# Side Chains at Work: A Nanobody Against an EF-Tu-like GTPase

The target is the translation elongation factor EF-Tu-like GTPase from Paenibacillus; the sequence shown may be one domain of it.

Target sequence: MFTIEVEDVFEAQGKGGVIAGRILNNSSILKVGDNLISSEDDGVSIPVKQIQLMNYEVGIQNIKHIGILTNVSVTSLREHVGKRLHKK

Starting nanobody, the first working design, numbered straight along the chain: QVQLVESGGGLVQPGGSLRLSCAASGFTSAIKSMGWYRQAPGKQRELVARFPRYGPTDYADSVKGRFTISGDNAKNTVYLQMNSLKPEDTAVYYCNAAVYRWGGALTIEDYWGQGTQVTVSS

Modelled complex:
């Protein structure tokens, strides 16, 4: 299972909405072309267009944050802030 | 063209209050958080308070209960209400904006204002 907690969402300069999340479970690998789904809403399916990881050099080096570029608007992505998404 | 403009610093007696304001302009990327740092002479710059777009505010232990950060995300503006000021609060206070960058990697870039002097003295 691949699971994130959504911490923030933002617009990537004309490329689409980005989910900034904290990885909670990475027992499987998220890949471009996968879909993220909400356990709270069966109708939600968010296609993954691009993935970038962010590692901190100082302090909390073991916490992994992920950026996921989507074709979903920031307005639509905002409803997921503070919630979990997982790989289908 | 990115600017952070602070205001509200000054000279105040111990026990007094000041309200700092900071307005951000020229940002084309999402601001993750805004906040206040301070630097006293001979010391390193330290976090005072952080106001994230999402999630809880954060305070240095030395200011909890005396300082309150608030913000207006629609205006990209943050305020610091400083009550019960002490001589040890004397410092230059800097506004900060942390901004997401989506490029070759996901990064967070910090932007800083010019600073505003707060002096707490008799």
């Amino acid at each position: 299972m691949f699971t994130i907690e959504v911490e923030d969402v933002f617009e990537a300069q004309g490329k689409g909405g980005v989910i900034a999340g904290r990885i909670l479970n990475n027992s499987s690998i998220l890949k471009v072309g996968d879909n993220l789904i909400s356990s709270e809403d069966d109708g939600v399916s968010i296609p993954v267009k691009q993935i970038q990881l962010m590692n901190y050099e100082v302090g909390i080096q073991n916490i992994k944050h992920i950026g996921i570029l989507t074709n979903v608007s920031v307005t639509s992505l905002r409803e997921h802030v503070g919630k979990r998404l997982h790989k289908k | 063209q990115v600017q952070l403009v602070e205001s509200g610093g000054g000279l105040v007696q111990p026990g007094g209050s000041l309200r700092l304001s900071c307005a951000a302009s020229g940002f084309t990327s999402a601001i993750k958080s805004m906040g206040w740092y301070r630097q006293a002479p001979g010391k390193q710059r330290e976090l005072v308070a952080r106001f994230p777009r999402y999630g809880p505010t954060d305070y240095a232990d030395s200011v909890k209960g005396r300082f309150t950060i608030s913000g207006d995300n629609a205006k990209n503006t943050v305020y610091l209400q400083m009550n019960s000021l002490k001589p040890e609060d004397t410092a230059v206070y800097y506004c900060n904006a942390a901004v997401y960058r989506w490029g070759g990697a996901l990064t967070i870039e910090d932007y800083w204002g010019q600073g505003t002097q707060v002096t707490v003295s008799s």

Every structure and every binding outcome below is computed; nothing here has been measured in a laboratory.

## Lysine 32 to aspartate, arginine 101 to aspartate

Q: Is binding to the target preserved, improved, or reduced following lysine 32 to aspartate in CDR1 and arginine 101 to aspartate in CDR3?

A: Reduced, and by a large margin in the prediction, so the working design stays as it is. Lys32 lies at the edge of the interface, just reaching the target's Asp8, and Arg101 has no steady contact. The candidate gets no reliable modelled placement. A likely reason is that Asp32 brings a negative charge towards Asp8, which is also negative.

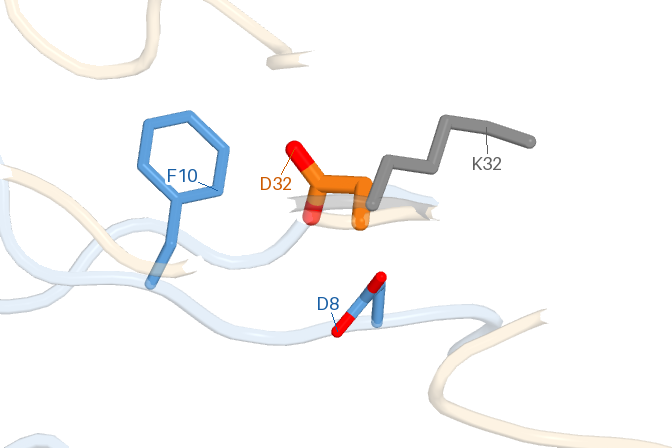
Lysine 32 to aspartate, old side chain gray and new one orange, with the target's Asp8 and Phe10 in blue and the variant laid onto the earlier design's pose. Each close-up shows one of several predicted models, with close polar atoms joined by dashes; the text follows the consensus of the predictions, so the two can differ.

## Glycine 104 to leucine, isoleucine 108 to methionine

Q: Would the binder bind better or worse after glycine 104 to leucine and isoleucine 108 to methionine, both in CDR3?

A: Worse, according to the model, and neither replacement is kept. In the working design Gly104 only grazes the target's Gln52, while Ile108 packs against Met54. The candidate's own pose is too uncertain to read. Methionine is as greasy as isoleucine, so the contacts offer no clear explanation, and the two replacements cannot be separated.

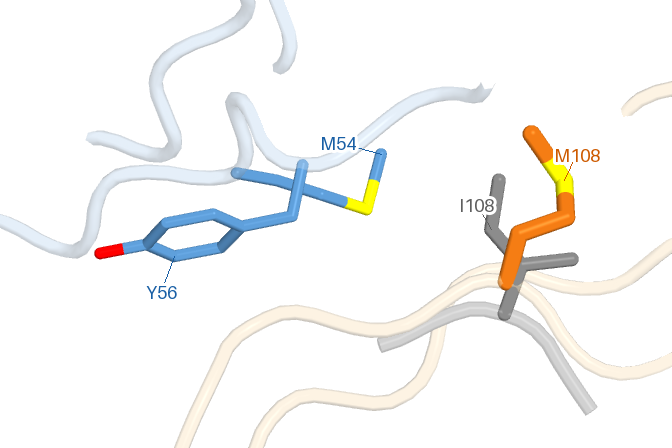
Isoleucine 108 to methionine, with the target's Met54 and Tyr56.

## Alanine 30 to isoleucine, tyrosine 100 to valine

Q: Does changing alanine 30 to isoleucine in CDR1 and tyrosine 100 to valine in CDR3 reduce binding to the target?

A: Yes, it reduces it greatly in the prediction, and the working design is unchanged. Ala30 packs on the target's Phe10. Tyr100 does more: it hydrogen-bonds to Asp8 and packs on Asp8, Phe10 and Ala20. No dependable pose shows what replaces these contacts. Valine has neither an aromatic ring nor a polar group for Asp8, which probably counts against it.

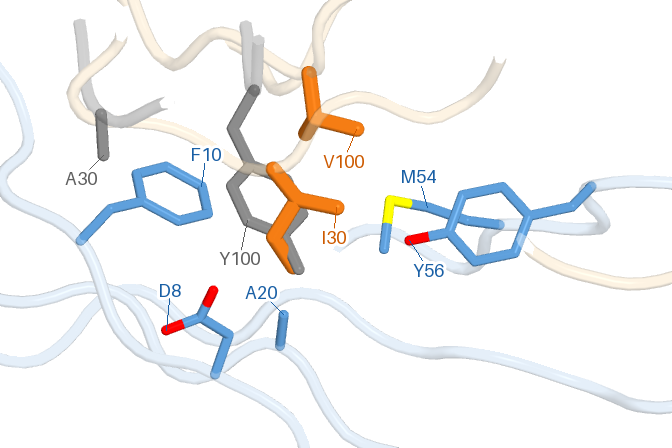
Alanine 30 to isoleucine and tyrosine 100 to valine, with the target's Asp8, Phe10, Ala20, Met54 and Tyr56.

## Tyrosine 54 to aspartate, isoleucine 108 to leucine

Q: Would the variant with tyrosine 54 to aspartate in CDR2 and isoleucine 108 to leucine in CDR3 be a stronger or a weaker candidate for binding the target?

A: Weaker, it seems from the prediction, and the working design carries on. Tyr54 packs on the target's Asp8 and Val81 and hydrogen-bonds to Arg78; Ile108 packs on Met54. The candidate's placement is not trustworthy enough to list new contacts. Aspartate gives up the ring and adds a negative charge near Asp8, a plausible handicap, though the leucine may also contribute.

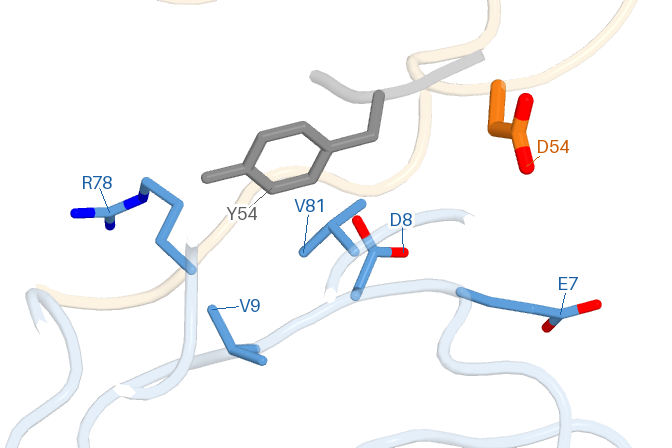
Tyrosine 54 to aspartate, with the target's Glu7, Asp8, Val9, Arg78 and Val81.

## Tyrosine 100 to arginine, tryptophan 102 to glutamate

Q: Do tyrosine 100 to arginine and tryptophan 102 to glutamate, both in CDR3, render the binder less effective at binding the target?

A: Yes, far less effective in the prediction, and both are dropped. Trp102 is the most heavily engaged residue of the working design, packing on the target's Phe10, Ala12, Val18, Gln50, Gln52, Gly67 and Leu69. Beside it, Tyr100 holds Asp8, Phe10 and Ala20. The model finds no firm pose for the candidate. Putting charged side chains among largely greasy neighbors is the probable problem.

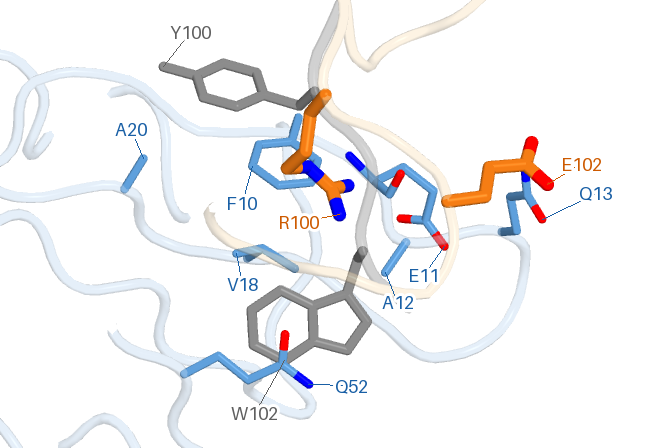
Tyrosine 100 to arginine and tryptophan 102 to glutamate, with the target's Phe10, Glu11, Ala12, Gln13, Val18, Ala20 and Gln52, the variant laid onto the earlier design's pose.

## Tyrosine 100 to asparagine, glycine 104 to leucine

Q: I'd welcome your opinion: do tyrosine 100 to asparagine and glycine 104 to leucine, both in CDR3, push the affinity of the binder up or down?

A: Down, the model predicts, so the working design remains. Asn100 keeps a hydrogen bond to the target's Asp8 but packs only on Phe10, losing Asp8 and Ala20 as packing partners. Leu104 still just brushes Gln52. Elsewhere, Ala30 loses its packing on Phe10, and the backbone of Ala105 loses its hydrogen bond to Gln52. Asparagine is polar but small, which may explain the thinner packing.

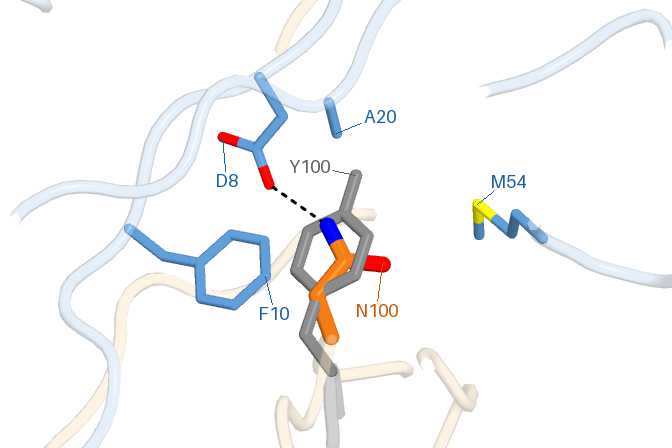
Tyrosine 100 to asparagine, with the target's Asp8, Phe10, Ala20 and Met54.

## Tyrosine 54 to methionine, tryptophan 102 to phenylalanine

Q: Is binding to the target preserved, improved, or reduced following tyrosine 54 to methionine in CDR2 and tryptophan 102 to phenylalanine in CDR3?

A: Reduced, in the model's estimate, and neither replacement goes forward. Tyr54 bonds to the target's Arg78 and packs on Asp8 and Val81, while Trp102 fills the broad patch from Phe10 to Leu69. The new pose is unclear. Methionine lacks tyrosine's polar hydroxyl, a possible cost beside Arg78, but the pair does not show which replacement matters more.

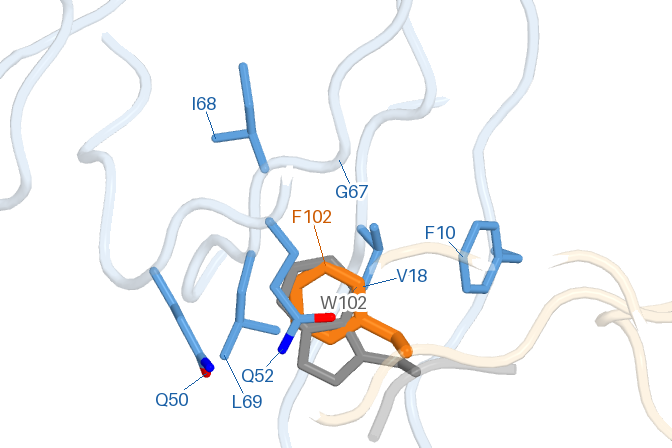
Tryptophan 102 to phenylalanine, with the target's Phe10, Val18, Gln50, Gln52, Gly67, Ile68 and Leu69.

## Threonine 28 to asparagine, alanine 105 to phenylalanine

Q: Would the binder bind better or worse after threonine 28 to asparagine in CDR1 and alanine 105 to phenylalanine in CDR3?

A: Better, and by a large predicted margin: this candidate becomes the working design. Residue 28 hardly matters by contact, moving from a graze of the target's Gln13 to one of Glu11. Phe105 packs on Asn55, where Ala105 had offered a backbone hydrogen bond to Gln52. Lys32 now forms a salt bridge with Asp8, Trp102 hydrogen-bonds to Gln50, and the backbone of Leu106 pairs with that of Leu53 instead of bonding to Gln52. The new pairing of opposite charges may help, but the two replacements share the credit.

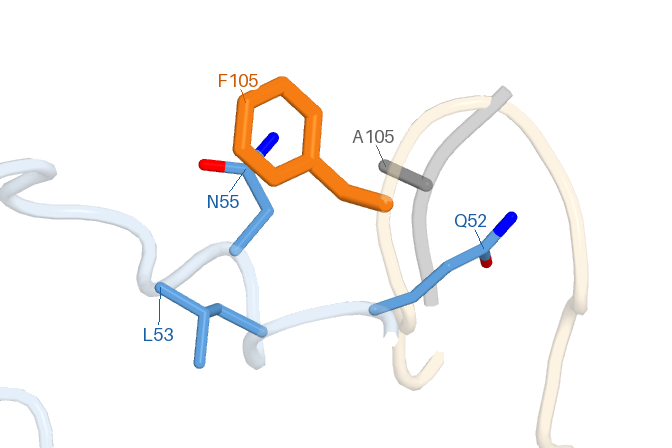
Alanine 105 to phenylalanine, with the target's Gln52, Leu53 and Asn55.

## Tyrosine 100 to leucine, leucine 106 to isoleucine

Q: Do tyrosine 100 to leucine and leucine 106 to isoleucine, both in CDR3, reduce binding to the target?

A: Yes, they reduce it sharply in the prediction, and the working design holds its place. Leu100 keeps only the packing on the target's Phe10; the hydrogen bond to Asp8 is gone. Ile106 touches more residues than Leu106 did, adding Val18, Gln52 and Gly67, but its backbone bonds to Gln52 rather than to Leu53 and Asn55. The whole pose shifts, and Arg53 takes over the salt bridge to Asp8 from Lys32. Leucine's inability to hydrogen-bond through its side chain is one likely cost.

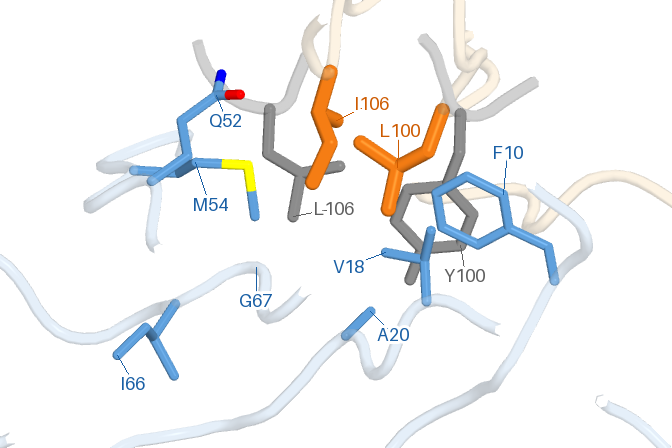
Tyrosine 100 to leucine and leucine 106 to isoleucine, with the target's Phe10, Val18, Ala20, Gln52, Met54, Ile66 and Gly67.

## Lysine 32 to arginine, threonine 107 to tyrosine

Q: Would the variant with lysine 32 to arginine in CDR1 and threonine 107 to tyrosine in CDR3 be a stronger or a weaker candidate for binding the target?

A: Much weaker, it seems from the prediction, and the working design is kept. Arg32 is still positive, yet it loses the salt bridge to the target's Asp8 and merely skims His65. Tyr107 has a looser hold on Asn55 than Thr107 had. Trp102 also loses its hydrogen bond to Gln50. The missing salt bridge probably hurts, and it shows that matching the charge does not guarantee the contact.

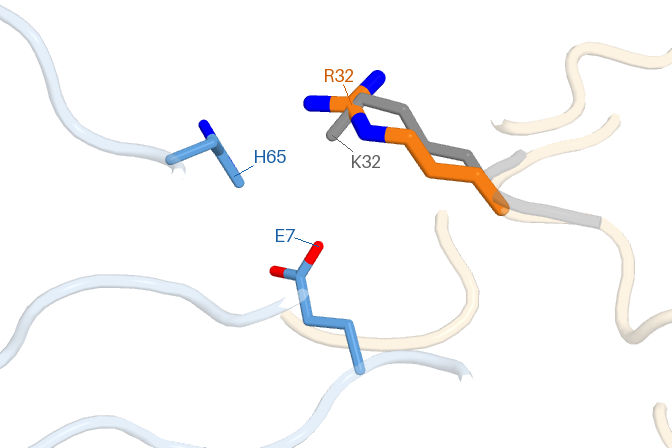
Lysine 32 to arginine, with the target's Glu7 and His65, the old binder laid onto the new pose.

## Alanine 30 to asparagine, tyrosine 100 to asparagine

Q: Do alanine 30 to asparagine in CDR1 and tyrosine 100 to asparagine in CDR3 render the binder less effective at binding the target?

A: Yes, much less effective by the model's reckoning, and both are set aside. Ala30 makes only slight contact with the target's Phe10 in the working design, whereas Tyr100 bonds to Asp8 and packs on Asp8, Phe10 and Ala20. The candidate has no pose worth interpreting. Losing tyrosine's ring next to Phe10 is a reasonable suspect, though asparagine 30 cannot be cleared.

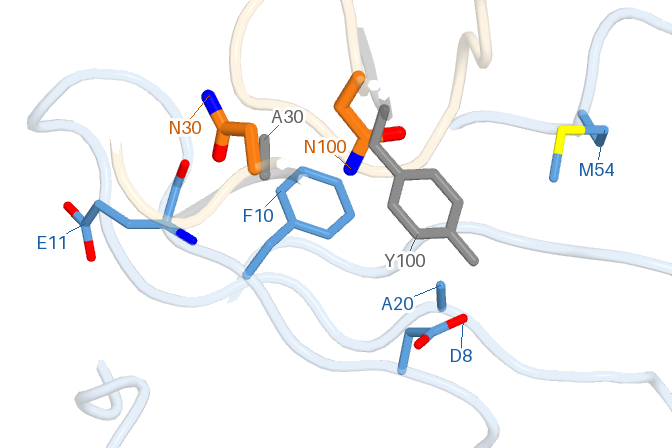
Alanine 30 to asparagine and tyrosine 100 to asparagine, with the target's Asp8, Phe10, Glu11, Ala20 and Met54, the variant laid onto the earlier design's pose.

## Tyrosine 54 to arginine, glycine 104 to threonine

Q: I'd welcome your opinion: do tyrosine 54 to arginine in CDR2 and glycine 104 to threonine in CDR3 push the affinity of the binder up or down?

A: Down, in the prediction, and the working design does not change. Tyr54 packs on the target's Asp8, Val9, Arg78 and Val81 and hydrogen-bonds to Arg78; Arg54 keeps only Val81. Thr104 grazes Gln52 just as glycine did. The salt bridge from Lys32 to Asp8 also disappears. Arginine placed near Arg78 sets two positive charges close together, which may be part of the trouble.

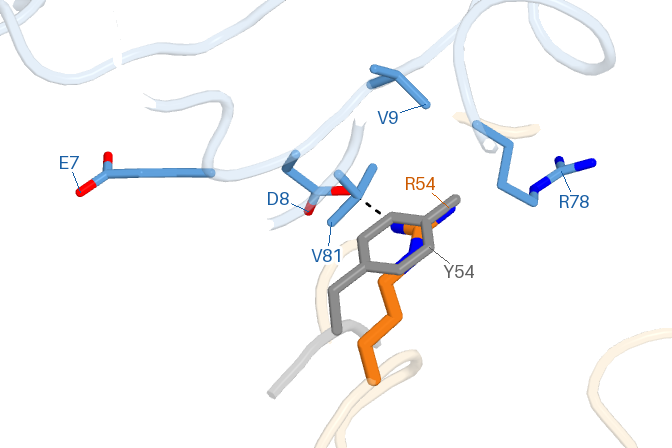
Tyrosine 54 to arginine, with the target's Glu7, Asp8, Val9, Arg78 and Val81.

## Tyrosine 100 to asparagine, tryptophan 102 to phenylalanine

Q: Is binding to the target preserved, improved, or reduced following tyrosine 100 to asparagine and tryptophan 102 to phenylalanine, both in CDR3?

A: Reduced, with a large predicted drop, so neither is adopted. Two busy neighbors change together: Tyr100, with its hold on the target's Asp8, Phe10 and Ala20, and Trp102, which packs from Phe10 to Leu69 and hydrogen-bonds to Gln50. No convincing pose emerges. Both new side chains are smaller, so lost packing is a fair inference, but its division between them is unknown.

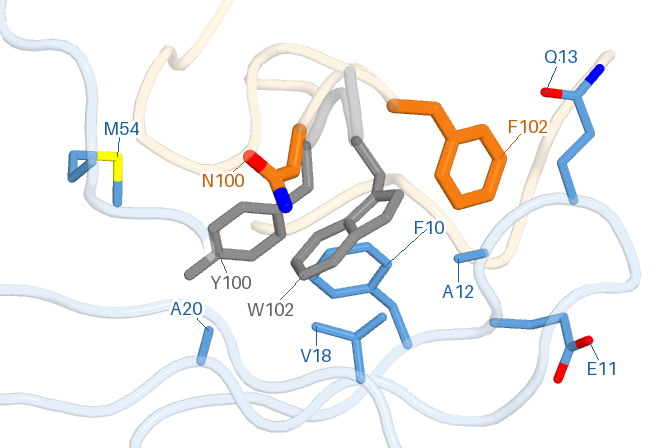
Tyrosine 100 to asparagine and tryptophan 102 to phenylalanine, with the target's Phe10, Glu11, Ala12, Gln13, Val18, Ala20 and Met54, the variant laid onto the earlier design's pose.

## Asparagine 28 to glutamate, glycine 104 to alanine

Q: Would the binder bind better or worse after asparagine 28 to glutamate in CDR1 and glycine 104 to alanine in CDR3?

A: Better, the model predicts, and this candidate becomes the new working design. The contacts say little about why. Residue 28 goes from a light touch on the target's Glu11 to a light touch on Gln13, and residue 104 stays at the fringe of Gln52. With both changed together and neither gaining a firm contact, the cause stays open.

## Alanine 104 to glycine, leucine 106 to phenylalanine

Q: Do alanine 104 to glycine and leucine 106 to phenylalanine, both in CDR3, reduce binding to the target?

A: Yes, they reduce it in the prediction, and the working design stands. Phe106 actually packs on more of the target than Leu106, adding Gln52, Leu53, Ile66 and Gly67 to Phe10 and Met54. Its backbone keeps Asn55 and gains Gln52, but gives up Leu53. Residue 104 hardly changes its contact. The salt bridge from Lys32 to Asp8 is lost, which may outweigh the extra packing.

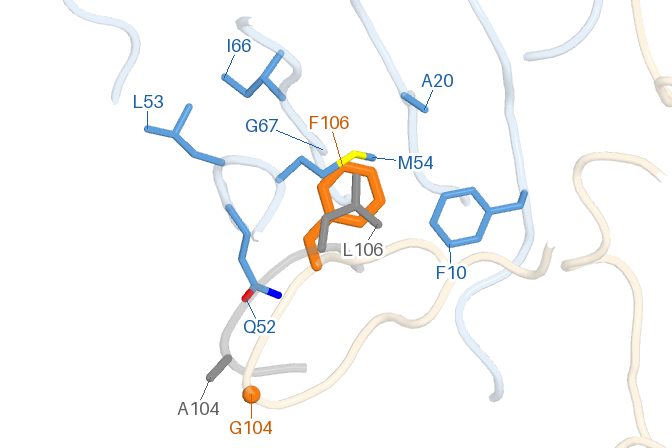
Alanine 104 to glycine and leucine 106 to phenylalanine, with the target's Phe10, Ala20, Gln52, Leu53, Met54, Ile66 and Gly67.

## Lysine 32 to methionine, tyrosine 54 to proline

Q: Would the variant with lysine 32 to methionine in CDR1 and tyrosine 54 to proline in CDR2 be a stronger or a weaker candidate for binding the target?

A: Far weaker, it seems from the prediction, and the working design remains in use. Met32 sits near the target's Asp8 with little contact and no salt bridge. Pro54 only skirts Glu7 and Asp8, where Tyr54 had packed on Asp8, Val9, Arg78 and Val81. Methionine carries no charge to pair with Asp8, and that likely costs binding alongside the lost tyrosine packing.

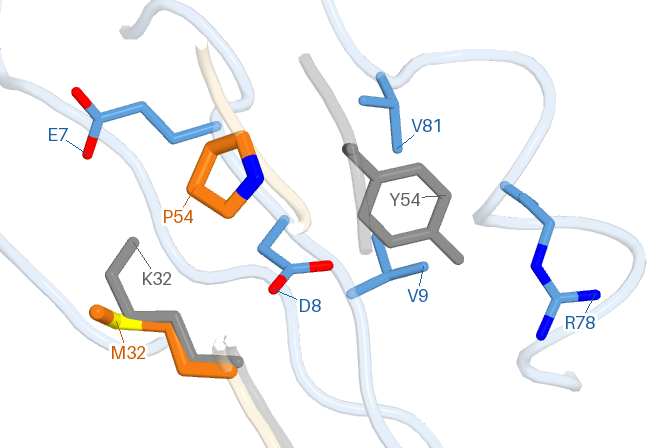
Lysine 32 to methionine and tyrosine 54 to proline, with the target's Glu7, Asp8, Val9, Arg78 and Val81.

## Alanine 104 to serine, phenylalanine 105 to proline

Q: Do alanine 104 to serine and phenylalanine 105 to proline, both in CDR3, render the binder less effective at binding the target?

A: No; about equally effective in the prediction, and with no gain the working design is retained. Ser104 picks up a hydrogen bond to the target's Gln52. Pro105 gives up Phe105's packing on Asn55 for faint contacts with Gln52, Leu53 and Tyr56. The backbone bonds from Gly103 to Gln52 and from Leu106 to Asn55 are lost. The gain and the losses may roughly cancel.

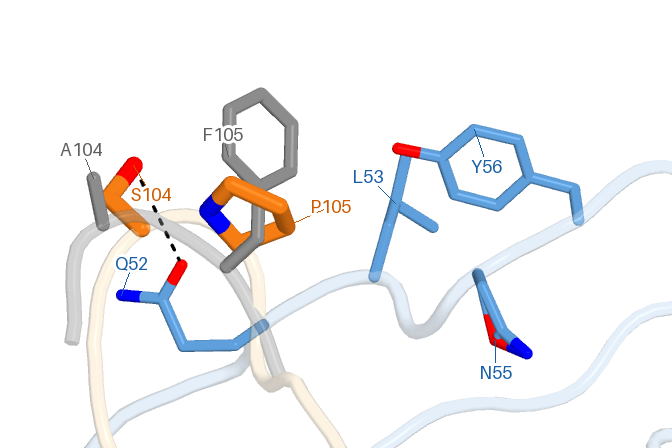
Alanine 104 to serine and phenylalanine 105 to proline, with the target's Gln52, Leu53, Asn55 and Tyr56.

## Tyrosine 100 to glutamine, phenylalanine 105 to tyrosine

Q: I'd welcome your opinion: do tyrosine 100 to glutamine and phenylalanine 105 to tyrosine, both in CDR3, push the affinity of the binder up or down?

A: Down, and steeply, in the prediction; the working design is untouched. Tyr100 again stands to lose its bond to the target's Asp8 and its packing on Asp8, Phe10 and Ala20, and Phe105 its packing on Asn55. The model cannot place the candidate with confidence. Glutamine is polar but has no ring to set against Phe10, a likely weakness, while the effect of tyrosine 105 cannot be isolated.

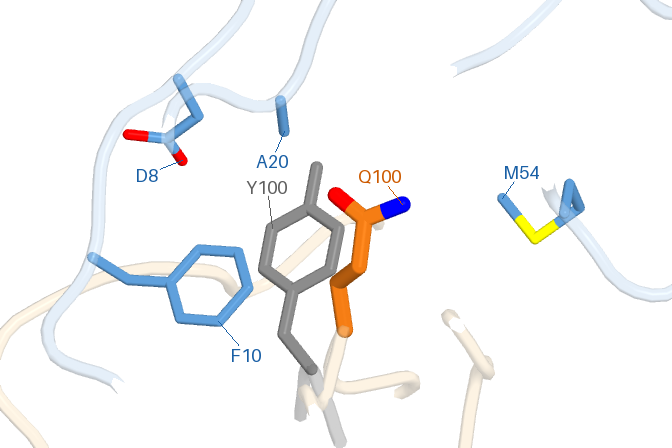
Tyrosine 100 to glutamine, with the target's Asp8, Phe10, Ala20 and Met54.

## Phenylalanine 27 to histidine, tryptophan 102 to phenylalanine

Q: Is binding to the target preserved, improved, or reduced following phenylalanine 27 to histidine in CDR1 and tryptophan 102 to phenylalanine in CDR3?

A: Preserved, or close to it, in the prediction; the working design is not replaced. Phe102 still packs on the target's Val18, Gln50, Gln52, Gly67 and Leu69 and adds Phe10, though it loses Ala12, Ile68 and the hydrogen bond to Gln50. His27 makes slight contact with Gln13, where Phe27 had nothing steady. Phenylalanine is still a greasy aromatic, which may be why it serves here.

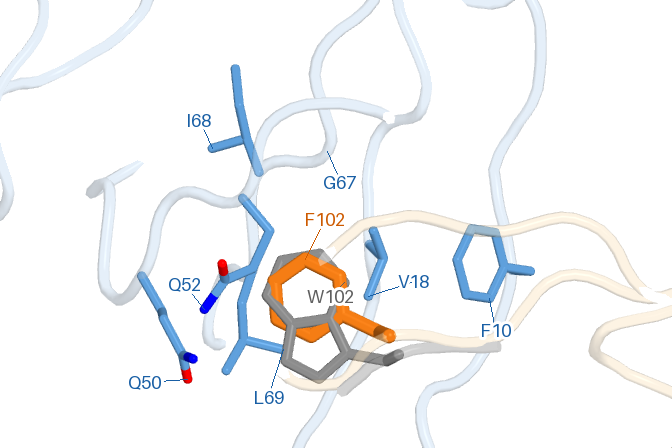
Tryptophan 102 to phenylalanine, with the target's Phe10, Val18, Gln50, Gln52, Gly67, Ile68 and Leu69.

## The best design

The best design is the working design that pairs glutamate 28 with alanine 104 and keeps phenylalanine 105. It is predicted to bind far better than the starting nanobody, with moderate confidence in its modelled interface.

Final design: QVQLVESGGGLVQPGGSLRLSCAASGFESAIKSMGWYRQAPGKQRELVARFPRYGPTDYADSVKGRFTISGDNAKNTVYLQMNSLKPEDTAVYYCNAAVYRWGAFLTIEDYWGQGTQVTVSS

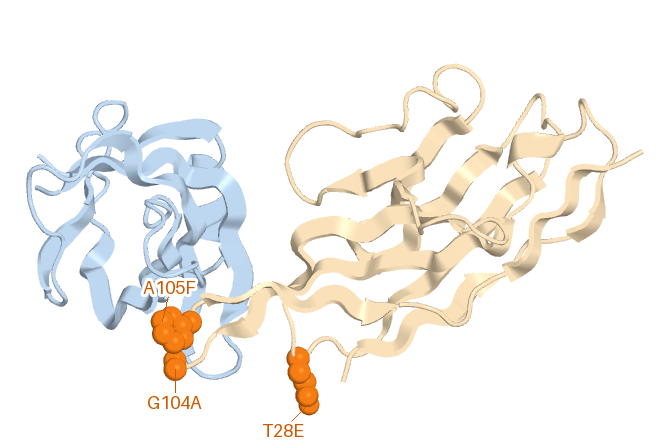
The whole final complex, target pale blue and binder pale orange, with the side chains that differ from the start as orange spheres.

## What this target wants from a binder

The predictions favor a CDR3 built around two aromatic residues. Position 100 wants tyrosine, which combines a ring for the target's Phe10 and Ala20 with a hydrogen bond to Asp8. Valine, leucine, asparagine, glutamine and arginine all appear in weaker candidates, though always beside a second replacement. Position 102 wants a large, greasy aromatic for the patch running from Ala12 to Leu69. Tryptophan is the safe choice; phenylalanine held up in one pairing and not in two others. Glutamate appeared only in a much weaker candidate.

Around Asp8, the predictions favor lysine at position 32 and tyrosine at position 54, which also covers Val9, Arg78 and Val81. Every candidate that changed either one fell behind. Avoid adding negative charge near Asp8, and do not assume that arginine can stand in for lysine.

Along the target's stretch from Gln52 to Asn55, backbone bonds from positions 103 and 106 help hold CDR3 in the model. Leucine 106 and isoleucine 108 are best left alone, since even similar greasy side chains came with losses. At 104, small alanine or serine looks acceptable, while leucine and thiamine-sized bulk is doubtful. Phenylalanine at 105 arrived with the largest gain, yet proline did about as well alongside serine 104, so its ring may not be essential. Position 28 touches the target too lightly to support a firm rule.